# A minibinder for a Nocardia TY-Chap domain protein

The target is a TY-Chap N-terminal domain-containing protein from Nocardia, possibly represented here by a single domain. Its site combines a largely hydrophobic helix face with neighboring strands that offer backbone hydrogen bonds. All structures and binding outcomes described here are computed predictions, not experimental measurements.

Target sequence: MAELPSRATLIIAAPGNRYVQFQQFDIKLSAELTGNYYLTEPISDDAAQRLSDLGWNAPVLQREIENWRRSLLWPIPHSALVDLARSVAIGLHDALGVGSPEELRATGWTEASGDLDLSVLGSMARRGGG

Starting binder, 82 residues: MKKISEKELDAWIIVFSLLALIENPEFAFLFLDYVSGYDEEYLEKIKDKVSEEQYELLAELVKADDPEEFVKEYIKKYREKQ

Backbone model:
Amino acid sequence: MAELPSRATLIIAAPGNRYVQFQQFDIKLSAELTGNYYLTEPISDDAAQRLSDLGWNAPVLQREIENWRRSLLWPIPHSALVDLARSVAIGLHDALGVGSPEELRATGWTEASGDLDLSVLGSMARRGGG
Amino acid sequence: MKKISEKELDAWIIVFSLLALIENPEFAFLFLDYVSGYDEEYLEKIKDKVSEEQYELLAELVKADDPEEFVKEYIKKYREKQ
Repeated sequence: MAELPSRATLIIAAPGNRYVQFQQFDIKLSAELTGNYYLTEPISDDAAQRLSDLGWNAPVLQREIENWRRSLLWPIPHSALVDLARSVAIGLHDALGVGSPEELRATGWTEASGDLDLSVLGSMARRGGG
Repeated sequence: MKKISEKELDAWIIVFSLLALIENPEFAFLFLDYVSGYDEEYLEKIKDKVSEEQYELLAELVKADDPEEFVKEYIKKYREKQ
């Protein structure tokens, strides 16, 4: 039986558009941290270096890539999941300046089809920053 | 630049786990390792860092005989509502 494509999304955000977004695809788990395009104040050079050192790929605005990105191809080793989770928390705190987990709110959904449009993610980022 | 401490990092990962369980439990697997290491004493240390709903869910998870089974059952209920 053909299974409906499932594209799970989870956004964990603090005020000021400071967020991580996870997307699950058949072949990979994707994560994005807010890039400067969506921030009122850009992060410092030290913060950007911190994210690079943690393994985040920097935004490439010329190619319309506005966020810091990491992807893991399934099957994902346990240690890589732990590393990703840690790098998200460190990124939000150390680089994006989120001071407390109490600032965090989340929104999630699962789509039953392959109808998910990537432009929805940009729209949600604007709304999440609210 | 302020750096997160290891103890703070653990608390953050617990909050991520709880937010995932609440909002899209298909992502709870990312964070589950950290729950197995916590006890009620640690819960009191983070009580002021999480919402009451998050704290109650975390307390249930910490008290579960098998936290992985707790999460699996939670995901099944979530999928049945989809």

At the start, the binder's first helix lays L9, W12, I13 and F16 along the target helix that carries A85, A89 and L92. Binder N24 and F27 meet the target's strands, while F29, L30 and D33 lie near target H78 and L81. Each candidate is made from the current lead, the best design so far, and compared with it.

## Candidate 1: M1A and F27Y

The predicted interaction of the M1A and F27Y variant loses strength against the starting design, which remains the lead. At the binder's N terminus, alanine gives up methionine's contacts with target D46, A47, R50 and D94. In helix 2, Y27 keeps most of phenylalanine's neighbors and adds hydrogen bonds to the target backbone at A8, F22, Q23 and Q24. However, the binder shifts and its F31 leaves target F22. Extra hydrogen bonds do not guarantee a better design.

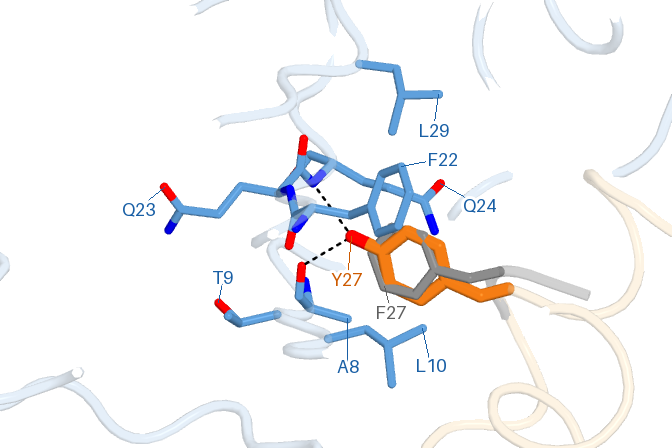
F27Y among target A8, T9, L10, F22, Q23, Q24 and L29, with the old side chain gray, the new one orange and target residues blue. In every panel, a dashed line is a polar contact in that particular model; the description keeps to bonds found in a majority of the models.

## Candidate 2: I4Y and N24V

With I4Y and N24V on the binder, predicted binding falls sharply, and the complex cannot be modelled reliably. In the lead, loop residue I4 rests against target I90 and H93, while N24, between the first two helices, hydrogen-bonds to target T110 and the backbone of T9 and W109. Valine's side chain cannot form such bonds, and tyrosine may be too bulky at position 4.

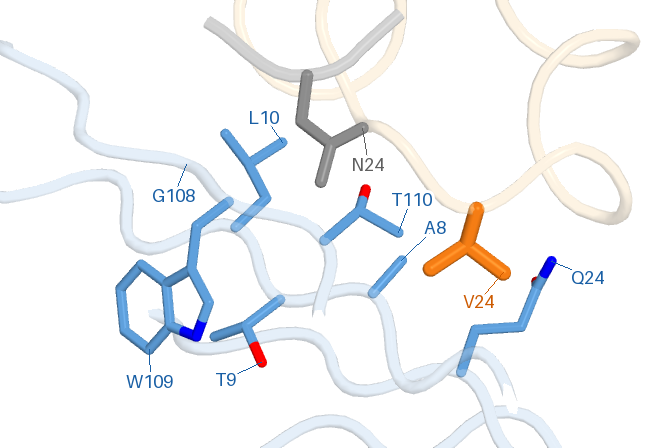
N24V laid onto the earlier design's pose, near target T9, G108, W109 and T110.

## Candidate 3: E6V and L30K

The expected outcome of E6V and L30K is a large loss of binding. The variant has no dependable placement, so any explanation rests on the old contacts. Valine in helix 1 cannot keep E6's salt bridge to target R86. Lysine in helix 2 brings a charge to where leucine sits among target F22, L29 and L81, probably a costly place to bury one.

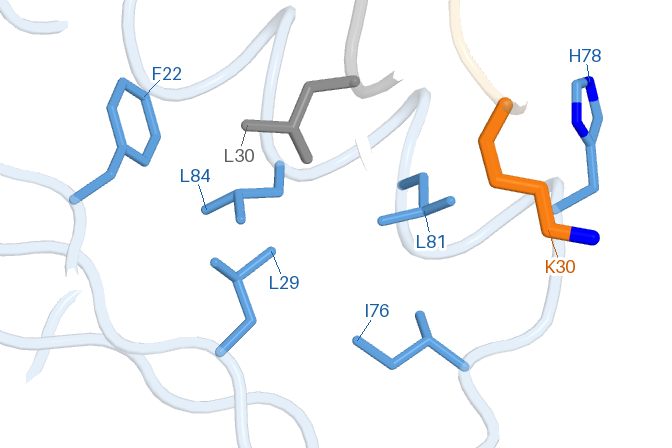
L30K laid onto the earlier design's pose, near target F22, L29, L81 and L84.

## Candidate 4: F27D and D48E

Taken together, F27D and D48E appear to disfavor predicted binding strongly, leaving the binder's position uncertain. Binder D48 is a loop residue that only grazes target E102, and its replacement keeps the charge. F27D is the likelier cause, since it exchanges an aromatic ring nestled against target L10, F22 and L29 for a small, charged side chain.

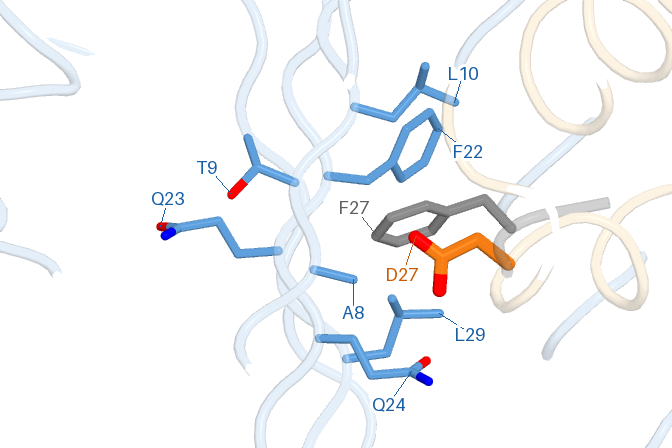
F27D laid onto the earlier design's pose, near target L10, F22, Q24 and L29.

## Candidate 5: F16V and L30I

Introduced into the starting design, F16V and L30I produce a gain in predicted binding, and both are carried forward. In helix 1, F16 contacts target I12, V88, A89, L92 and L104, whereas valine only brushes I12 and L104. Binder I30 keeps target F22 and L29 and trades L81 for A85. Meanwhile, binder L19 reaches target L104 and binder N24 reaches target L10. Removing the ring may let neighboring residues settle closer, though the two replacements' effects cannot be separated.

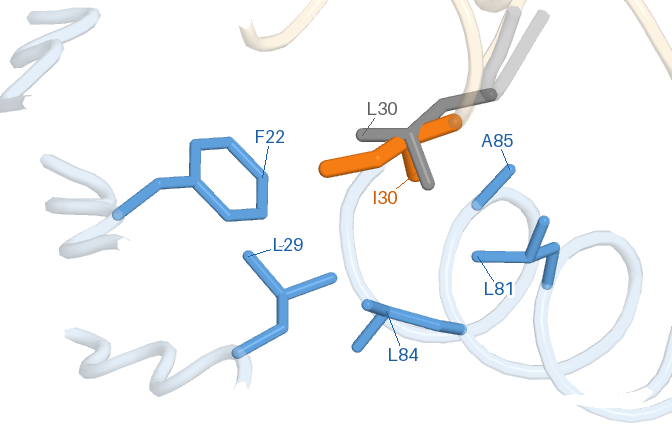
L30I beside target F22, L29, L81, L84 and A85.

## Candidate 6: K2T, E23M and F27Y

The modelled interaction of the K2T, E23M and F27Y variant is much weaker than that of the current lead. Binder position 2 stays peripheral. At the end of helix 1, M23 keeps target A106 and exchanges T107 for L10, W109 and L116. Binder Y27 hydrogen-bonds to the backbone of target Q24 but loses A8, T9 and Q23. The binder moves, and its N24 loses the bond to target W109. Both Y27 candidates shift, suggesting that the added hydroxyl fits poorly here.

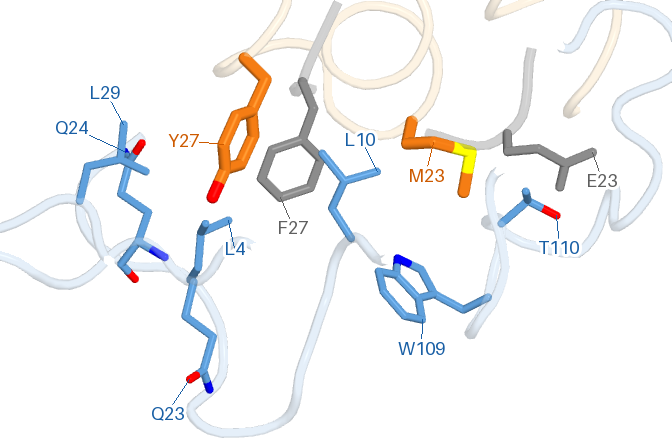
F27Y and E23M with target L10, Q24, L29, W109 and T110.

## Candidate 7: V16L, L32F and K49I

V16L, L32F and K49I on the binder send predicted binding up, making this the current lead. Binder L16 regains target I12 and A89 without an aromatic ring's bulk. In helix 2, F32 reaches target V120 and S123, where leucine has no lasting contact. Loop residue I49 lies against target P101, whereas lysine merely skims E102. Binder E26 also gains a hydrogen bond to target T110, and binder E68 engages target L121 and G122. Each replacement adds nonpolar contact, so all may contribute.

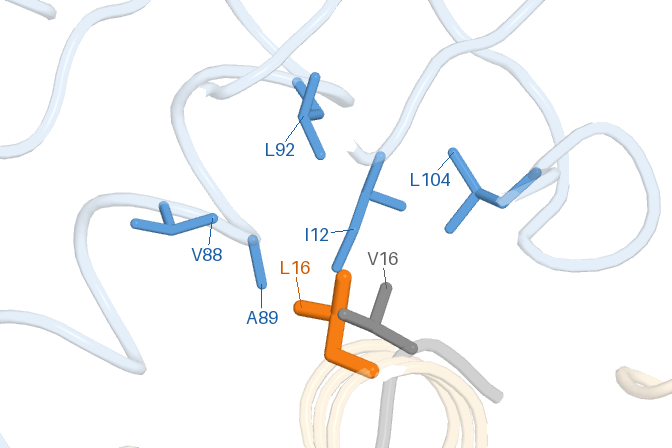
V16L among target I12, V88, A89, L92 and L104.

## Candidate 8: M1N and L9T

The computed outcome of M1N and L9T is a gain in binding, and both join the current lead. Locally, each removes contact. Binder N1 lets go of target D46, A47, R50 and D94, and T9 in helix 1 only grazes target A89 and I90, where leucine rests on R86 and I90. Elsewhere, binder I4 closes on target D94, and binder E23 gains target L10 and a hydrogen bond to the G108 backbone. The benefit may be indirect, as the local contacts do not explain it.

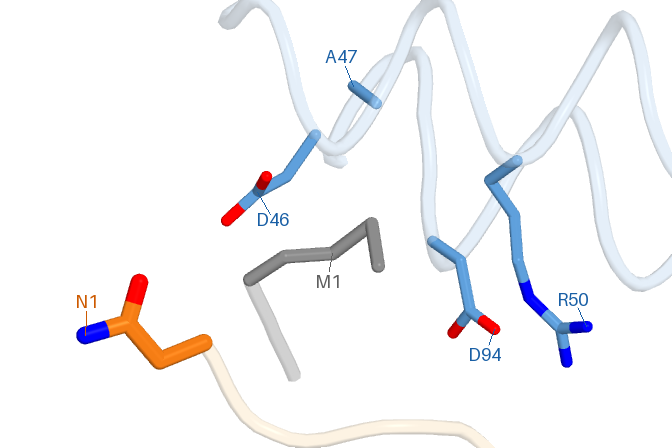
M1N with target D46, A47, R50 and D94.

## Candidate 9: L16F and I30L

As a pair, L16F and I30L are predicted to disfavor binding strongly. Both restore starting residues. Binder F16 recovers target V88, L92 and L104, but L30 holds only target F22, losing L29. Binder L19, L21 and E23 lose target L104, L121 and L10, respectively. As candidate 5 suggests, the ring may win its own contacts at its neighbors' expense.

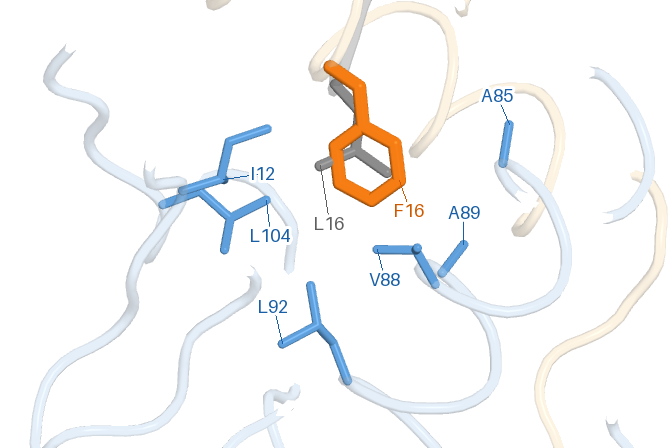
L16F among target I12, A85, V88, A89, L92 and L104.

## Candidate 10: I4V, L21Q and E23N

Introduced into the current lead, I4V, L21Q and E23N produce a large loss in predicted binding, with no trustworthy bound arrangement. Valine trims a side chain that touches target I90, H93 and D94. In helix 1, glutamine makes the partner of target L121 polar, and asparagine may be too short to keep E23's hydrogen bond to target G108. Any of these could matter.

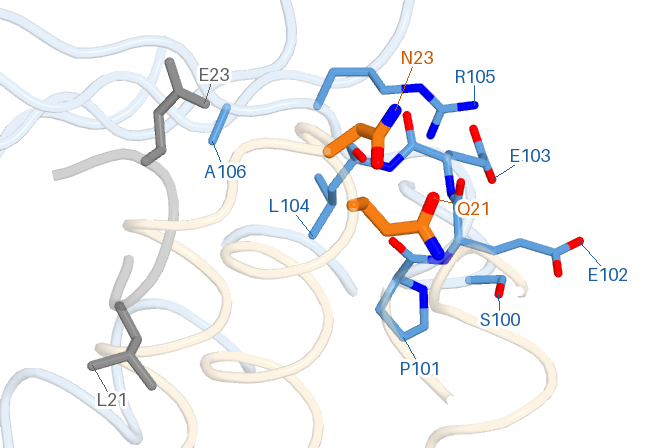
E23N and L21Q laid onto the earlier design's pose, with target residues S100 through A106.

## Candidate 11: Y38D and L61I

The interaction made by the Y38D and L61I variant is predicted to lose much of the current lead's strength. Binder Y38, in a loop, and L61, in helix 4, both lean on target M124, and neither replacement maintains contact with the target. Covering this methionine seems to need nonpolar side chains of suitable reach and shape. Binder L21 also loses target L121, and binder E23 loses target L10 and G108.

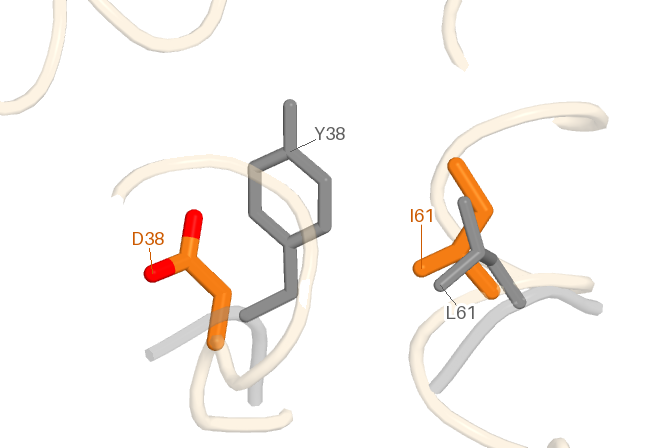
Y38D and L61I, with the old binder laid onto the new pose and no target residue close enough to draw.

## Candidate 12: A11S and I30L

With A11S and I30L on the binder, modelled binding is down against the current lead. Position 11 in helix 1 has no persistent target contact with either residue, and L30 touches target F22 and L29 just as isoleucine does. These contacts leave the decline unexplained, although the same L21 and E23 contacts disappear. The loss is smaller than in candidate 9, which shares I30L, hinting that F16 carries a cost of its own.

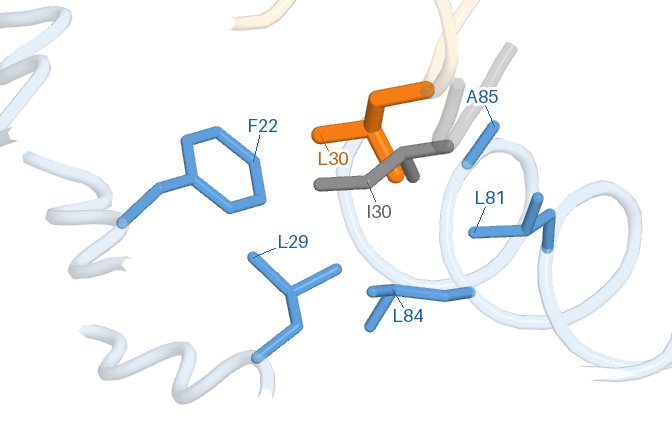
I30L beside target F22, L29, L81, L84 and A85.

## Candidate 13: D33T and I49V

The predicted outcome of D33T and I49V is a large loss of binding. In helix 2, T33 still touches target H78 but lacks aspartate's hydrogen bond to it. The shorter V49 scarcely reaches target P101, and the main-chain hydrogen bond to target E102 is gone. Isoleucine's fit against the proline may be what holds the binder loop in place for that bond.

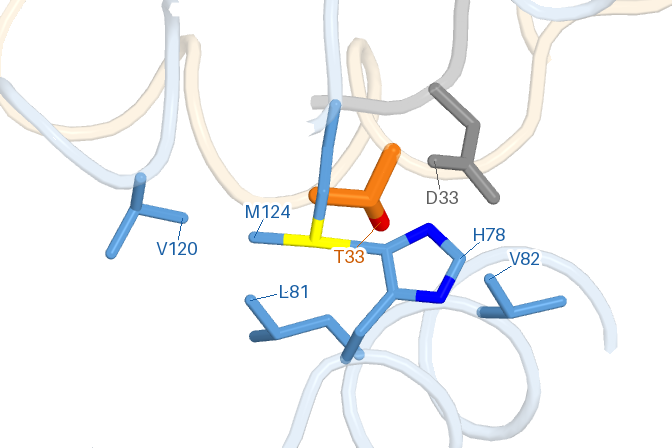
D33T with target H78, L81, V82, V120 and M124.

## Candidate 14: I49K and R79K

Taken together, I49K and R79K appear to disfavor computed binding heavily. Binder K49 loses both the contact with target P101 and the backbone bond to E102, and forms no salt bridge with that glutamate. In helix 5, R79K removes only a faint contact with target L116, so position 49 is the more plausible cause.

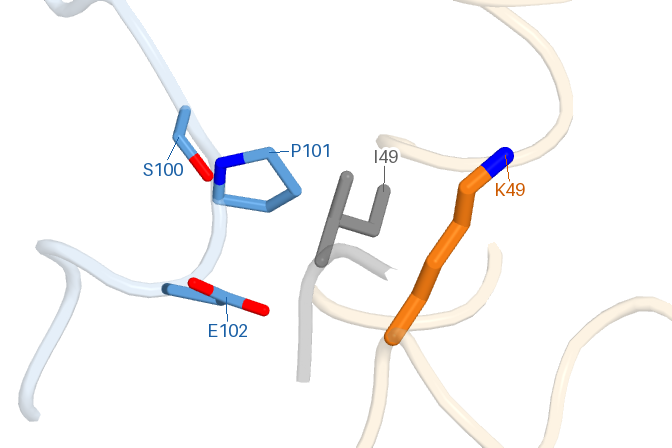
I49K beside target S100, P101 and E102.

## Candidate 15: I49E and R79H

Placed in the current lead, I49E and R79H produce a steep drop in expected binding. Binder E49 only skims target P101 and E102, without the backbone bond, and H79 makes no lasting contact. A new salt bridge from binder E26 to target R7 does not compensate. Either charge at position 49 accompanies a large loss, consistent with a hydrophobic requirement, though position 79 changes both times.

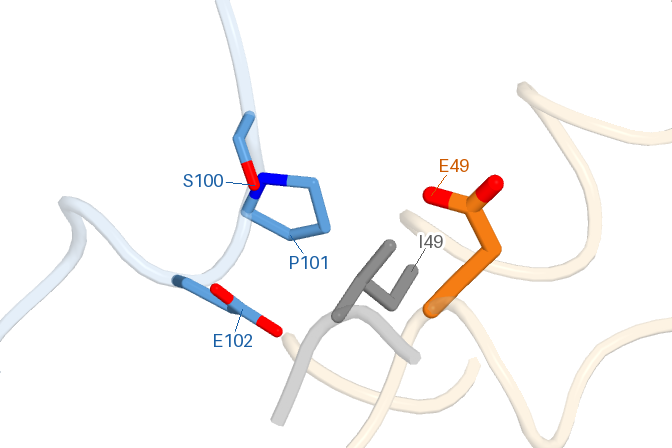
I49E beside target S100, P101 and E102.

## Candidate 16: K2N and L61S

The predicted interaction of the K2N and L61S variant weakens greatly against the current lead. Binder N2, like lysine, stays at the fringe of target H93 and D94. Small, polar S61 loses target M124. Together with candidate 11, this points to leucine at binder position 61 as useful cover for that methionine.

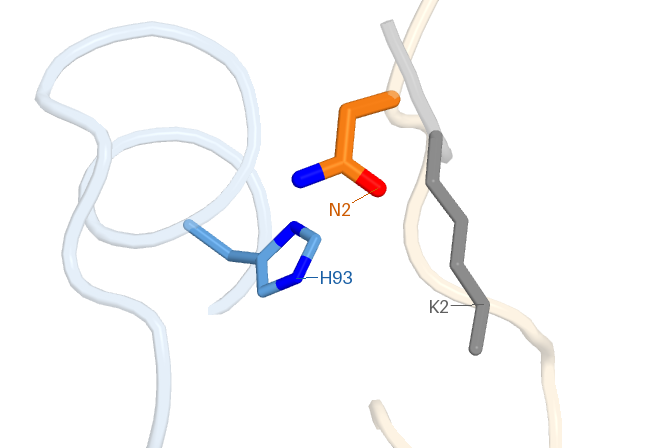
K2N near target H93.

## Candidate 17: D33E and S36A

D33E and S36A on the binder take predicted binding far below the current lead. The longer E33 keeps its charge but lies against target V82 instead of hydrogen-bonding to H78. Also in helix 2, A36 drops serine's glancing contacts with target V120, S123, M124 and R127. Alongside candidate 13, this suggests that aspartate's geometry matters. Binder L21 and E23 lose contacts again, but that recurs with so many unrelated replacements that it says little about any one of them.

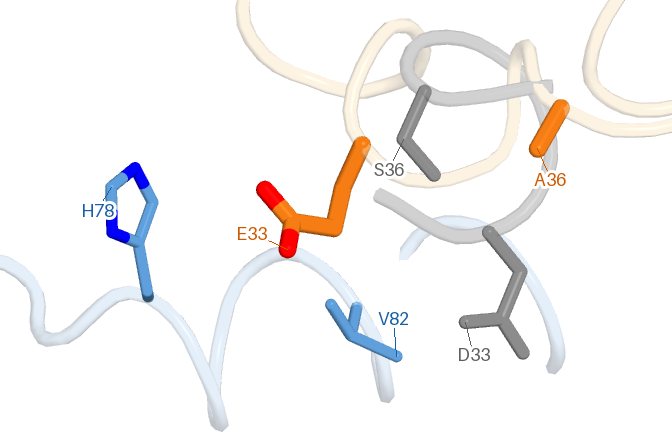
D33E and S36A near target H78 and V82, with the old binder laid onto the new pose.

## The design with M1N, L9T, F16L, L30I, L32F and K49I

Candidate 8 is the best design overall, accumulating the changes from candidates 5, 7 and 8. Its predicted binding is far better than that of the starting design, and its interface is modelled with confidence.

Final binder: NKKISEKETDAWIIVLSLLALIENPEFAFIFFDYVSGYDEEYLEKIKDIVSEEQYELLAELVKADDPEEFVKEYIKKYREKQ

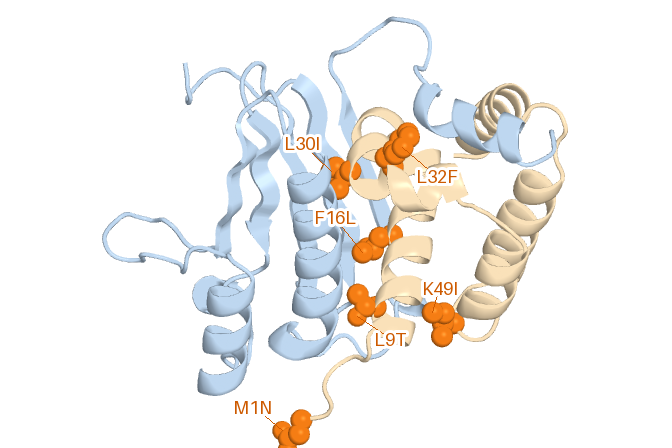
The final complex, with the target pale blue, the binder pale orange and side chains that differ from the start as orange spheres.

## What this target wants from a binder

The predictions favor a hydrophobic core with carefully sized side chains, although every candidate combines replacements, so single-position preferences are inferences. On the binder, they favor phenylalanine at 27 against the target's strands, isoleucine at 30 beside target F22 and L29, and leucine rather than phenylalanine at 16. Binder W12 makes broad contact from target A89 to L104, but is never varied.

Around that core, the favored binder uses nonpolar side chains: I4 at target I90 and H93, I49 at target P101, F32 at target V120, L21 at target L121, and Y38 and L61 at target M124. Its polar anchors are N24 and E23 against the target's strand backbone, D33 at target H78, and E6 at target R86.

The predictions argue against charges at binder positions 27, 30 and 49, tyrosine at 27, and uncovering target M124. Even conservative replacements such as D33E, I49V and I30L appear only in candidates with weaker predicted binding, so length and branching deserve as much care as chemical class.